# Designing a minibinder against a terminase small subunit

A tyrosine stands out on one helix of the terminase small subunit from Nocardiaceae, offering a broad aromatic ring and a hydroxyl that can hydrogen-bond. Around it lie a phenylalanine, an alanine and an arginine, with acidic residues toward both ends of the site. This protein is our target, and the design is a helical minibinder of 92 residues.

Target sequence: MTEQTPASGDELAAFYRYKATQAGVILEHDDEVLVEQAAATLDLIAALQRDLDEHGVMLVGATGTAKVNPASVEIRQQRTALAKLTTLVGHRIEVAASGVRPVGNQPGSTRGPYGVETAKRKGTSPNRRRGA

Starting binder: SSARERFKELLSKFKDNLEAKQLLSYAYYTLLKNGSISDELLEEMADVLQEKDSEKGIEKLEKVYEKLKKVVEKEDAEKLVKVYIEYIKSKQ

Modelled complex:
Amino acid sequence: MTEQTPASGDELAAFYRYKATQAGVILEHDDEVLVEQAAATLDLIAALQRDLDEHGVMLVGATGTAKVNPASVEIRQQRTALAKLTTLVGHRIEVAASGVRPVGNQPGSTRGPYGVETAKRKGTSPNRRRGA
Amino acid sequence: SSARERFKELLSKFKDNLEAKQLLSYAYYTLLKNGSISDELLEEMADVLQEKDSEKGIEKLEKVYEKLKKVVEKEDAEKLVKVYIEYIKSKQ
């Protein structure tokens, strides 16, 4: 079977849950919010594409004036949002997967998230990584 | 297809259990990747996750594993079962 782009939001969500599991990562609630947002965004893109397929990229109103179908603008924005969401989810999985290994992140040199050494927080979300 | 719809139905049973949702999604994608998805296999994989008794859960998983070996690449089947075992044990 050939690999295919997920056809629906549910498949996209399943794909990222699959990737997290392969990496030994358990998604937290805030990760799941992003996964669900990506899934919803893909479904919206599909709906916008159906509108474009049915009505075209140019609409002619009752007065005969042509204008751009708003779906063509919105779908581009939603595709950009989807790319950002999937990049963020992938990054969170990668970071969580590396959280128990020594890393070059130095304490005191980072703003916000601490490095691995300050993360007794490797256990702050024990559900993010499954023990082997 | 109907397997996609069945997957969505099964997922709704785990709305308050994110780890179970994650594992069922892993099972779904493993089966999809291997071209072996079916309502029956999905239902059995979900049934294992719903089992409260760890010993009964392992029993169910062993029966499903015998079916998985026939339709899923060995490495994929072993990885899937391994994460299920970890889940079942974590509930003890």

Every structure and outcome here comes from computation, with nothing measured at the bench.

In the starting model, the binder's second helix lies along the site. Its Tyr26, Tyr29 and Lys33 gather around target Tyr18, while its Gln22 hydrogen-bonds to target Thr21 and the backbone of target Val25 and Leu27. From helix 1, binder Arg4 and Lys8 form salt bridges with target Glu11 and Asp10, respectively.

Each candidate is made from, and compared with, the parent sequence, meaning the best design so far. Edits always refer to the binder.

Candidate 1. The L18S variant is predicted to bind more weakly than the parent sequence. Binder Leu18, in helix 2, rests against target His29 and Glu32, and with serine the binder cannot be placed reliably. A small polar side chain probably covers too little of this patch. Leucine stays.

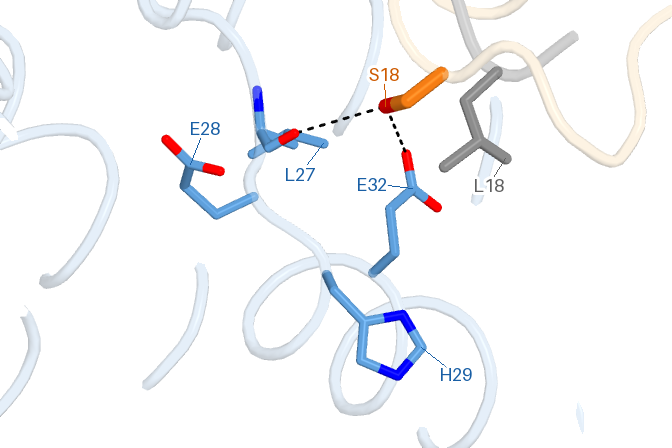
L18S, with the old side chain in gray, the new one in orange, and target Leu27, Glu28, His29 and Glu32 in blue. These views use one predicted model apiece and draw its polar contacts as dashes; the text follows the consensus of the predictions, so the two can differ.

Candidate 2. Following K8N, the modelled complex is less stable. Asparagine still touches target Asp10 and hydrogen-bonds to it, but the lysine's salt bridge is gone. A neutral amide seems a poorer partner for this carboxylate than a positive charge, and the edit is dropped.

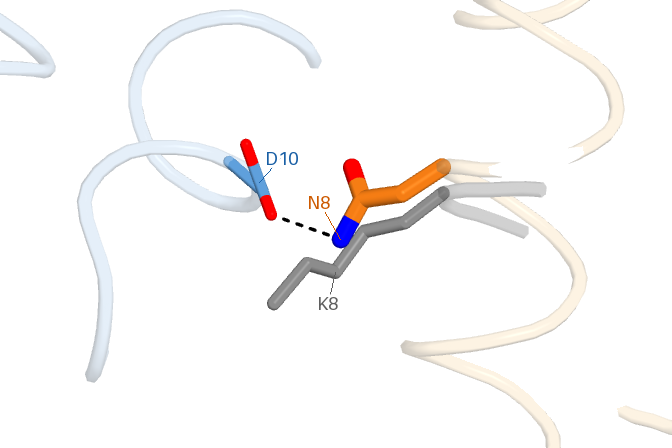
K8N beside target Asp10.

Candidate 3. Relative to the parent sequence, D39E+S54A makes the predicted interaction stronger. Neither position, in helices 3 and 4, has a lasting contact with the target before or after. Elsewhere, binder Ser25 gains a hydrogen bond to target Arg17, while binder Arg4 and Tyr28 let go of target Glu11. These changes offer no clear explanation, but both edits enter the parent sequence.

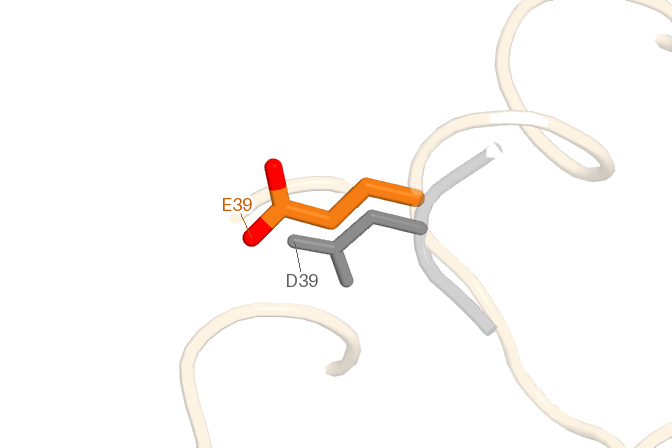
D39E, with no target residue near enough to draw.

Candidate 4. Once Y26H+S36A is made, the computed interaction is badly undermined. Binder Tyr26 lies against target Tyr18, Thr21 and Gln22 and hydrogen-bonds to that glutamine, which the smaller histidine no longer reaches. Binder position 36 is in a loop and engages the target in neither form, so Y26H is the likelier cause, though this pair cannot establish it. Both are discarded.

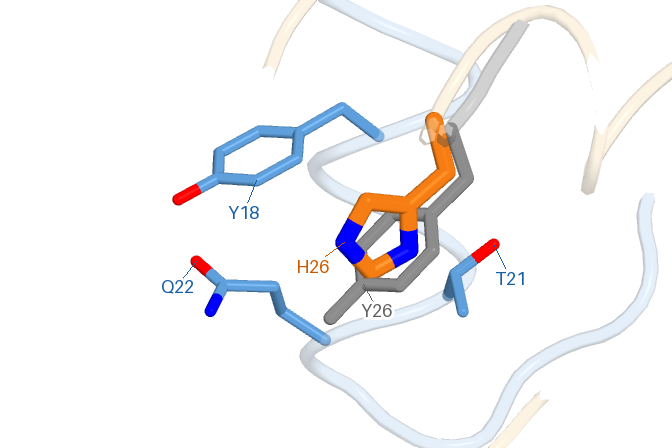
Y26H with target Tyr18, Thr21 and Gln22.

Candidate 5. Next comes L42I+K79N, and the result is a tighter predicted binder. Position 42, in binder helix 3, stays out of the interface, and position 79, in helix 5, gives up a glancing contact with target Gln22. The binder settles differently, and its Phe7 leaves target Ala14. The contacts do not account for the gain. Both edits carry forward.

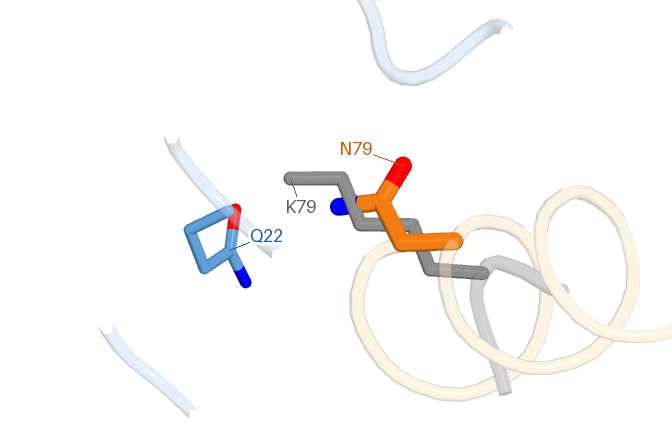
K79N near target Gln22.

Candidate 6. The R4M+L11F variant is expected to be a far weaker binder. In helix 1, methionine touches target Asp10 and Glu11 but cannot replace the salt bridge that binder Arg4 now makes with that aspartate. Phenylalanine presses against target Arg17, which leucine only brushed. The binder moves, losing its Lys21 salt bridge to target Glu36 and its Ser25 hydrogen bond to target Arg17. Lost charge, added bulk or both may be responsible, and neither edit is kept.

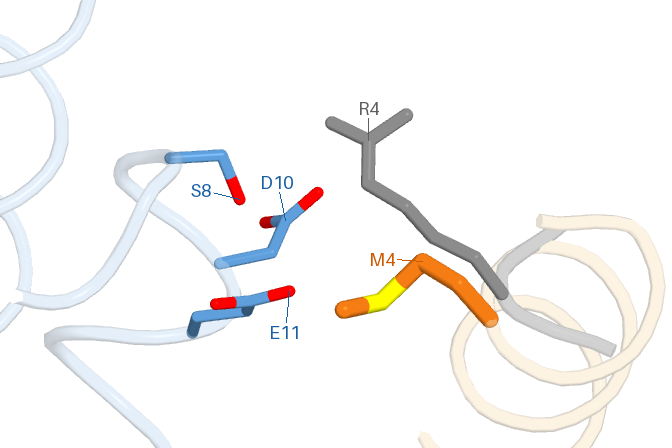
R4M with target Ser8, Asp10 and Glu11.

Candidate 7. Following L23F+Y29F, the predicted complex is much less stable. Binder Phe29 keeps the tyrosine's contacts with target Phe15 and Tyr18 but loses target Ala14. Binder position 23 loses its faint contact with target Thr21 and Tyr114, and the binder sits differently. Either helix 2 edit could be the cause, and the parent sequence stands.

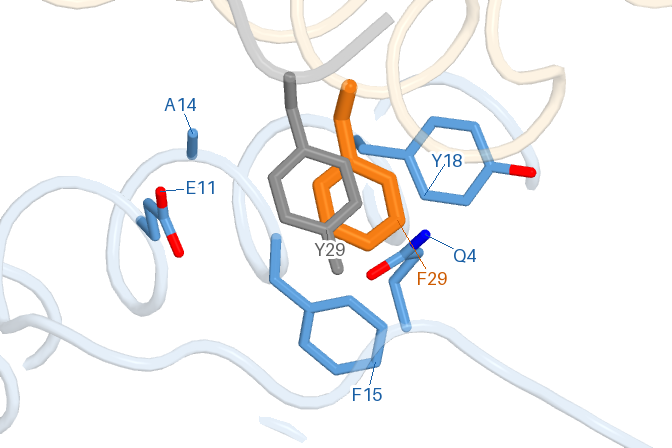
Y29F among target Glu11, Ala14, Phe15 and Tyr18.

Candidate 8. Relative to the parent sequence, Y28F+E86A makes the modelled interaction neither clearly stronger nor weaker. In helix 2, binder Phe28 meets target Ala14 more fully than tyrosine did. In helix 5, binder Ala86 touches target Tyr114, as glutamate did. Binder Arg4 switches its salt bridge from target Asp10 to Glu11. These look like even trades, and the edits are not adopted.

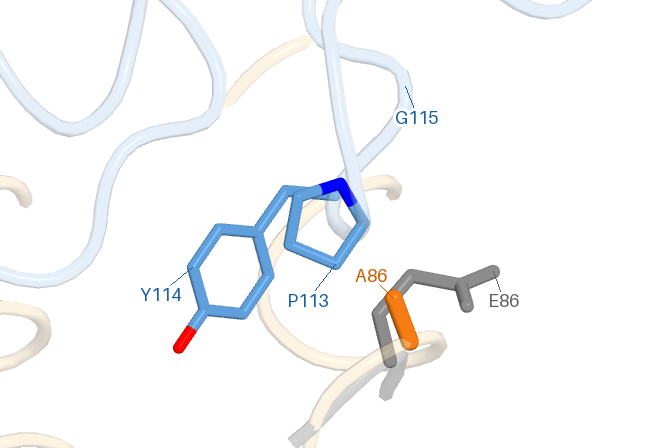
E86A beside target Pro113, Tyr114 and Gly115.

Candidate 9. Once Y26H is made alone, the predicted interaction is severely weakened. Histidine again keeps target Tyr18 and Thr21 but misses target Gln22, and binder Ser25 loses its hydrogen bond to target Arg17. So this edit is harmful without S36A. Binder Tyr26 has no hydrogen bond to the glutamine in the current parent sequence, which suggests that the ring's size and reach matter in themselves. Tyrosine stays.

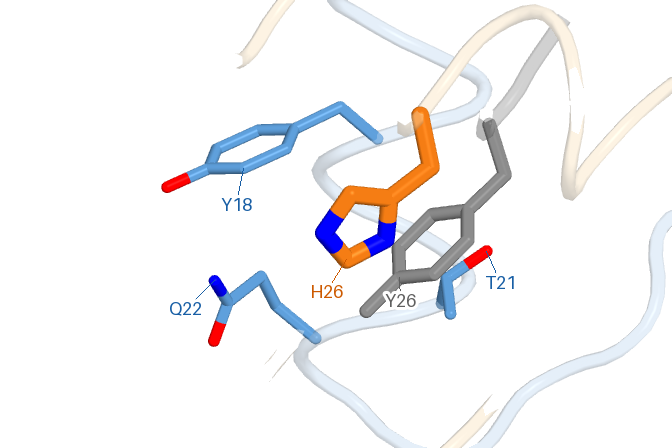
Y26H facing target Tyr18, Thr21 and Gln22.

Candidate 10. The pair under evaluation is L11I+Y29F, and it gives a looser predicted binder. Binder position 11 still grazes target Arg17, and binder Phe29 retains target Ala14, Phe15 and Tyr18. Binder Tyr28 even gains a hydrogen bond to target Glu11, so the contacts leave the loss unexplained. Both candidates carrying Y29F fare worse, hinting that the hydroxyl is useful, but neither isolates it. The pair is dropped.

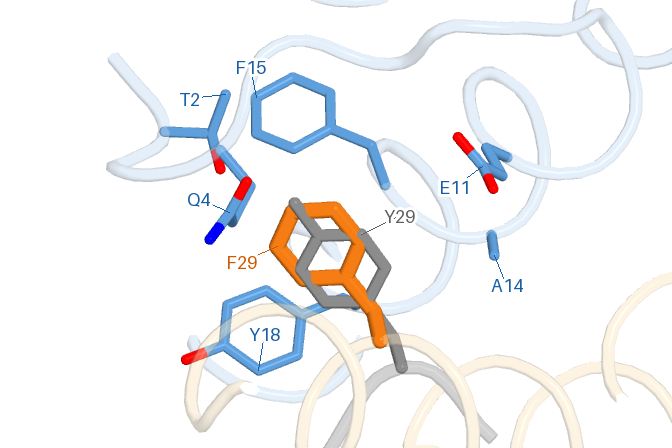
Y29F with target Thr2, Gln4, Glu11, Ala14, Phe15 and Tyr18.

Candidate 11. The F7Y variant is predicted to bind more strongly than the parent sequence. Binder Phe7, in helix 1, has no persistent partner on the target, whereas tyrosine lightly touches target Asp10, Ala14 and Arg17. The added hydroxyl plausibly gives the ring extra reach and a polar tip suited to charged neighbours. F7Y joins the parent sequence.

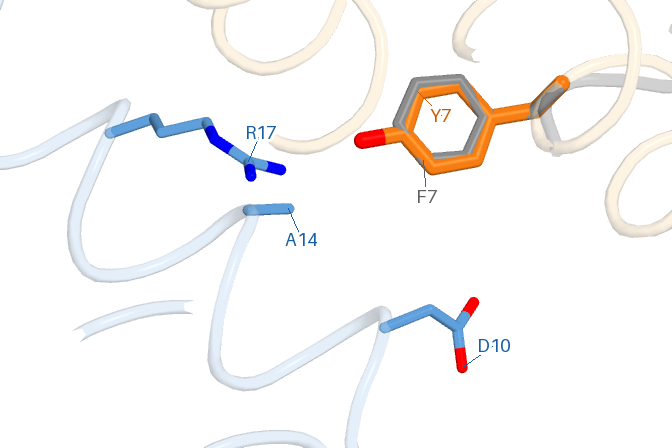
F7Y near target Asp10, Ala14 and Arg17.

Candidate 12. Following R4K+K33P, the computed complex is far less stable. Binder Lys4 keeps arginine's charge but loses the salt bridge to target Asp10, only skimming target Ser8 and Glu11. Binder Pro33 gives up the lysine's hydrogen bond and packing with target Tyr18. Lacking a backbone amide hydrogen, proline may also disturb helix 2. The effects cannot be separated, and both edits are discarded.

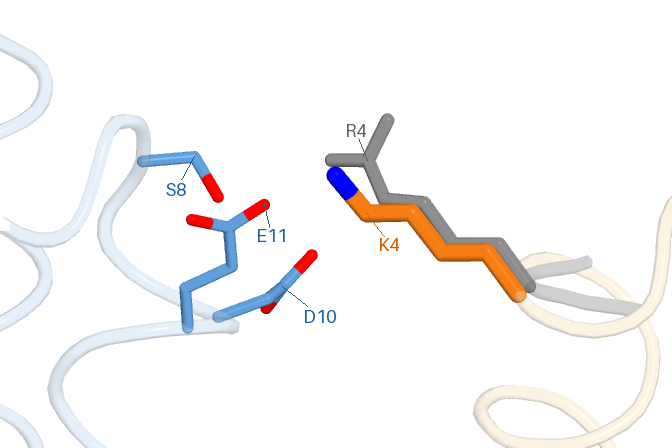
R4K with target Ser8, Asp10 and Glu11, the old binder superimposed on the new pose.

Candidate 13. Relative to the parent sequence, Y29N makes the predicted interaction much weaker. Asparagine still meets target Ala14 and Tyr18 but loses target Phe15, and binder Lys33 stops lying against target Tyr18. A short polar amide appears to be a poor substitute for a ring on this aromatic patch. Tyrosine is retained.

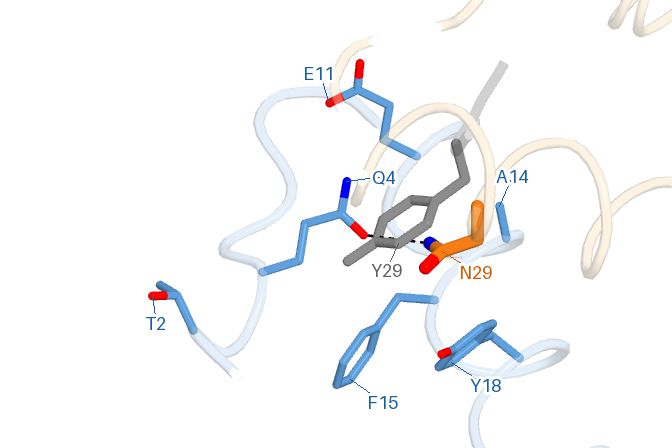
Y29N with target residues including Ala14, Phe15 and Tyr18.

Candidate 14. Once Y7L+Q22N is made, the modelled interaction is greatly undermined. No trustworthy arrangement of the complex emerges, so only the old contacts can guide us. Binder Gln22 lies against target Arg17 and hydrogen-bonds to target Thr21 and the backbone of target Val25 and Leu27. Asparagine, one carbon shorter, may not span that gap, though removing binder Tyr7 could also contribute. Neither edit is kept.

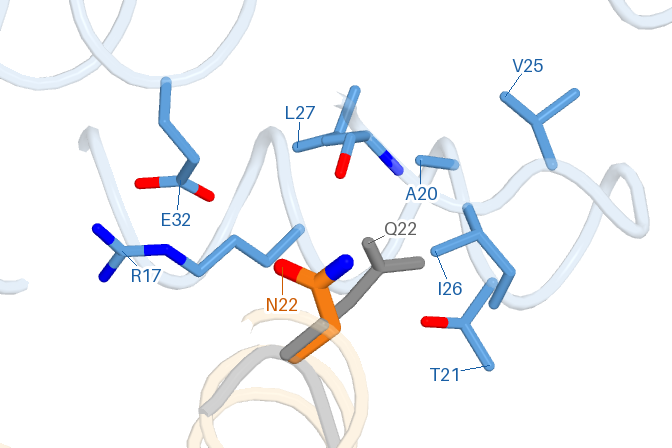
Q22N overlaid on the earlier design's pose, with target Arg17, Thr21, Val25 and Leu27.

Candidate 15. Here the test is L18F+L23V, and the resulting binder is predicted to be far looser. Binder Phe18 keeps target His29 and Glu32 but loses target Glu28, while binder Val23 loses leucine's light touch on target Thr21. Binder Glu19 also leaves target Ile26, and binder Lys21 loses its salt bridge to target Glu32. A rigid ring may fit here less well than leucine, but L23V could share the blame. The parent sequence stands.

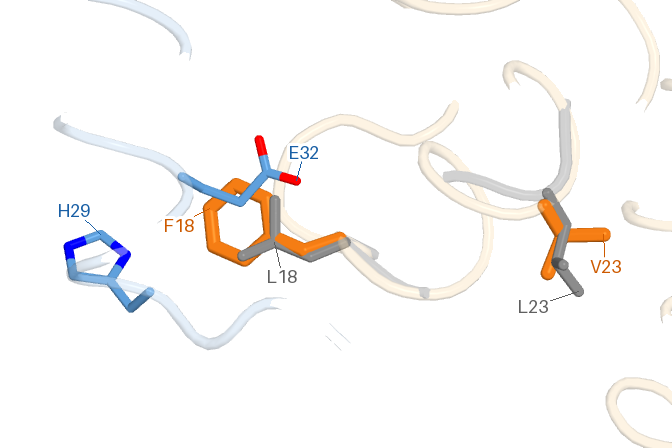
L18F+L23V with target His29 and Glu32, the old binder superimposed on the new pose.

Candidate 16. The Q22D+S25D variant is expected to bind far more weakly. Its placement is too uncertain to read new contacts. In the parent sequence, binder Ser25 sits against target Ala14 and Arg17, hydrogen-bonding to the latter. Aspartates might seem natural beside an arginine, but burying charge is costly, and a carboxylate cannot donate hydrogen bonds as binder Gln22 can. Either effect could explain the loss, and both edits are dropped.

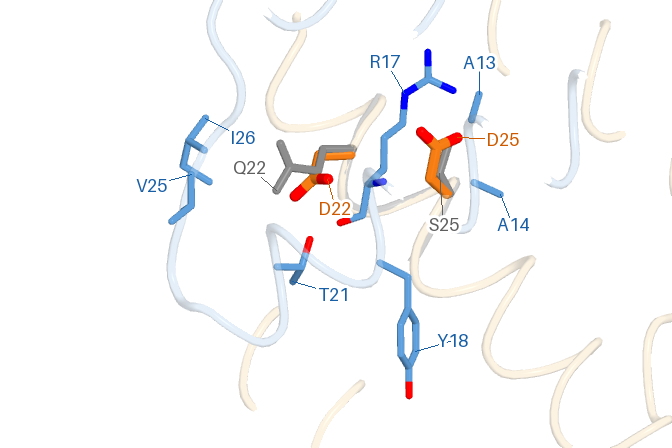
Q22D+S25D overlaid on the earlier design's pose, with target Ala14, Arg17, Thr21 and Val25.

Candidate 17. Following S25R+Y26W, the predicted complex is much less stable. Again there is no dependable structure. Arginine would put bulk and positive charge where the small serine meets target Arg17, and tryptophan may not fit tyrosine's place against target Tyr18, Thr21 and Gln22. Neither edit is adopted.

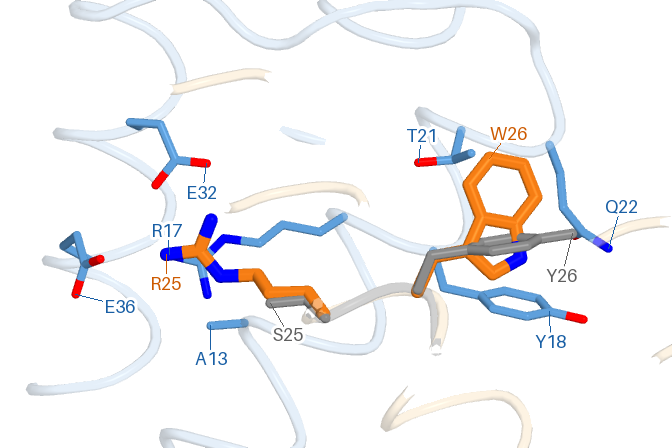
S25R+Y26W overlaid on the earlier design's pose, with target Arg17, Tyr18, Thr21 and Gln22.

The best design overall is candidate 11, which carries F7Y+D39E+L42I+S54A+K79N. It is predicted to bind far better than the starting design, and its interface is modelled with confidence.

Final binder: SSARERYKELLSKFKDNLEAKQLLSYAYYTLLKNGSISEELIEEMADVLQEKDAEKGIEKLEKVYEKLKKVVEKEDAENLVKVYIEYIKSKQ

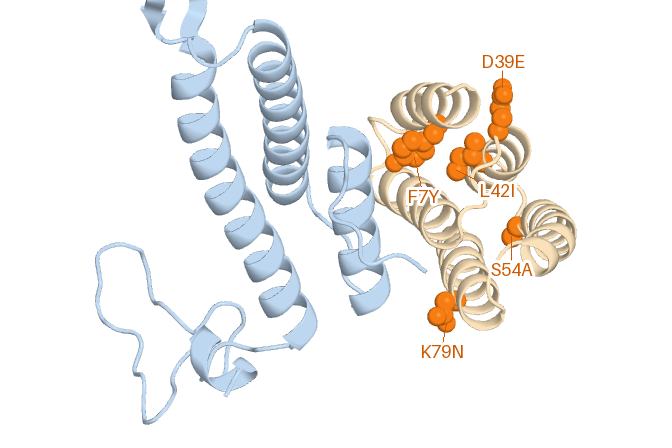
The final complex, with the target in pale blue, the binder in pale orange, and side chains that differ from the start as orange spheres.

What does this target want? The predictions favor leaving binder helix 2 to carry the interface, and every retained edit lies outside it. They favor tyrosines at binder positions 26 and 29, covering target Phe15, Tyr18, Thr21 and Gln22, and leucine at position 18, against target His29 and Glu32. Single edits support each of these choices. Paired edits suggest, less firmly, keeping the binder's hydrogen-bonding Gln22, its small Ser25 beside target Arg17, and its Lys33 against target Tyr18.

On binder helix 1, the predictions favor Tyr7 and Lys8, and probably Arg4, near the target's acidic Asp10. They disfavor small polar replacements at binder positions 18, 26 and 29 and, more tentatively, a shorter side chain at 22, charge or bulk at 25, and proline at 33.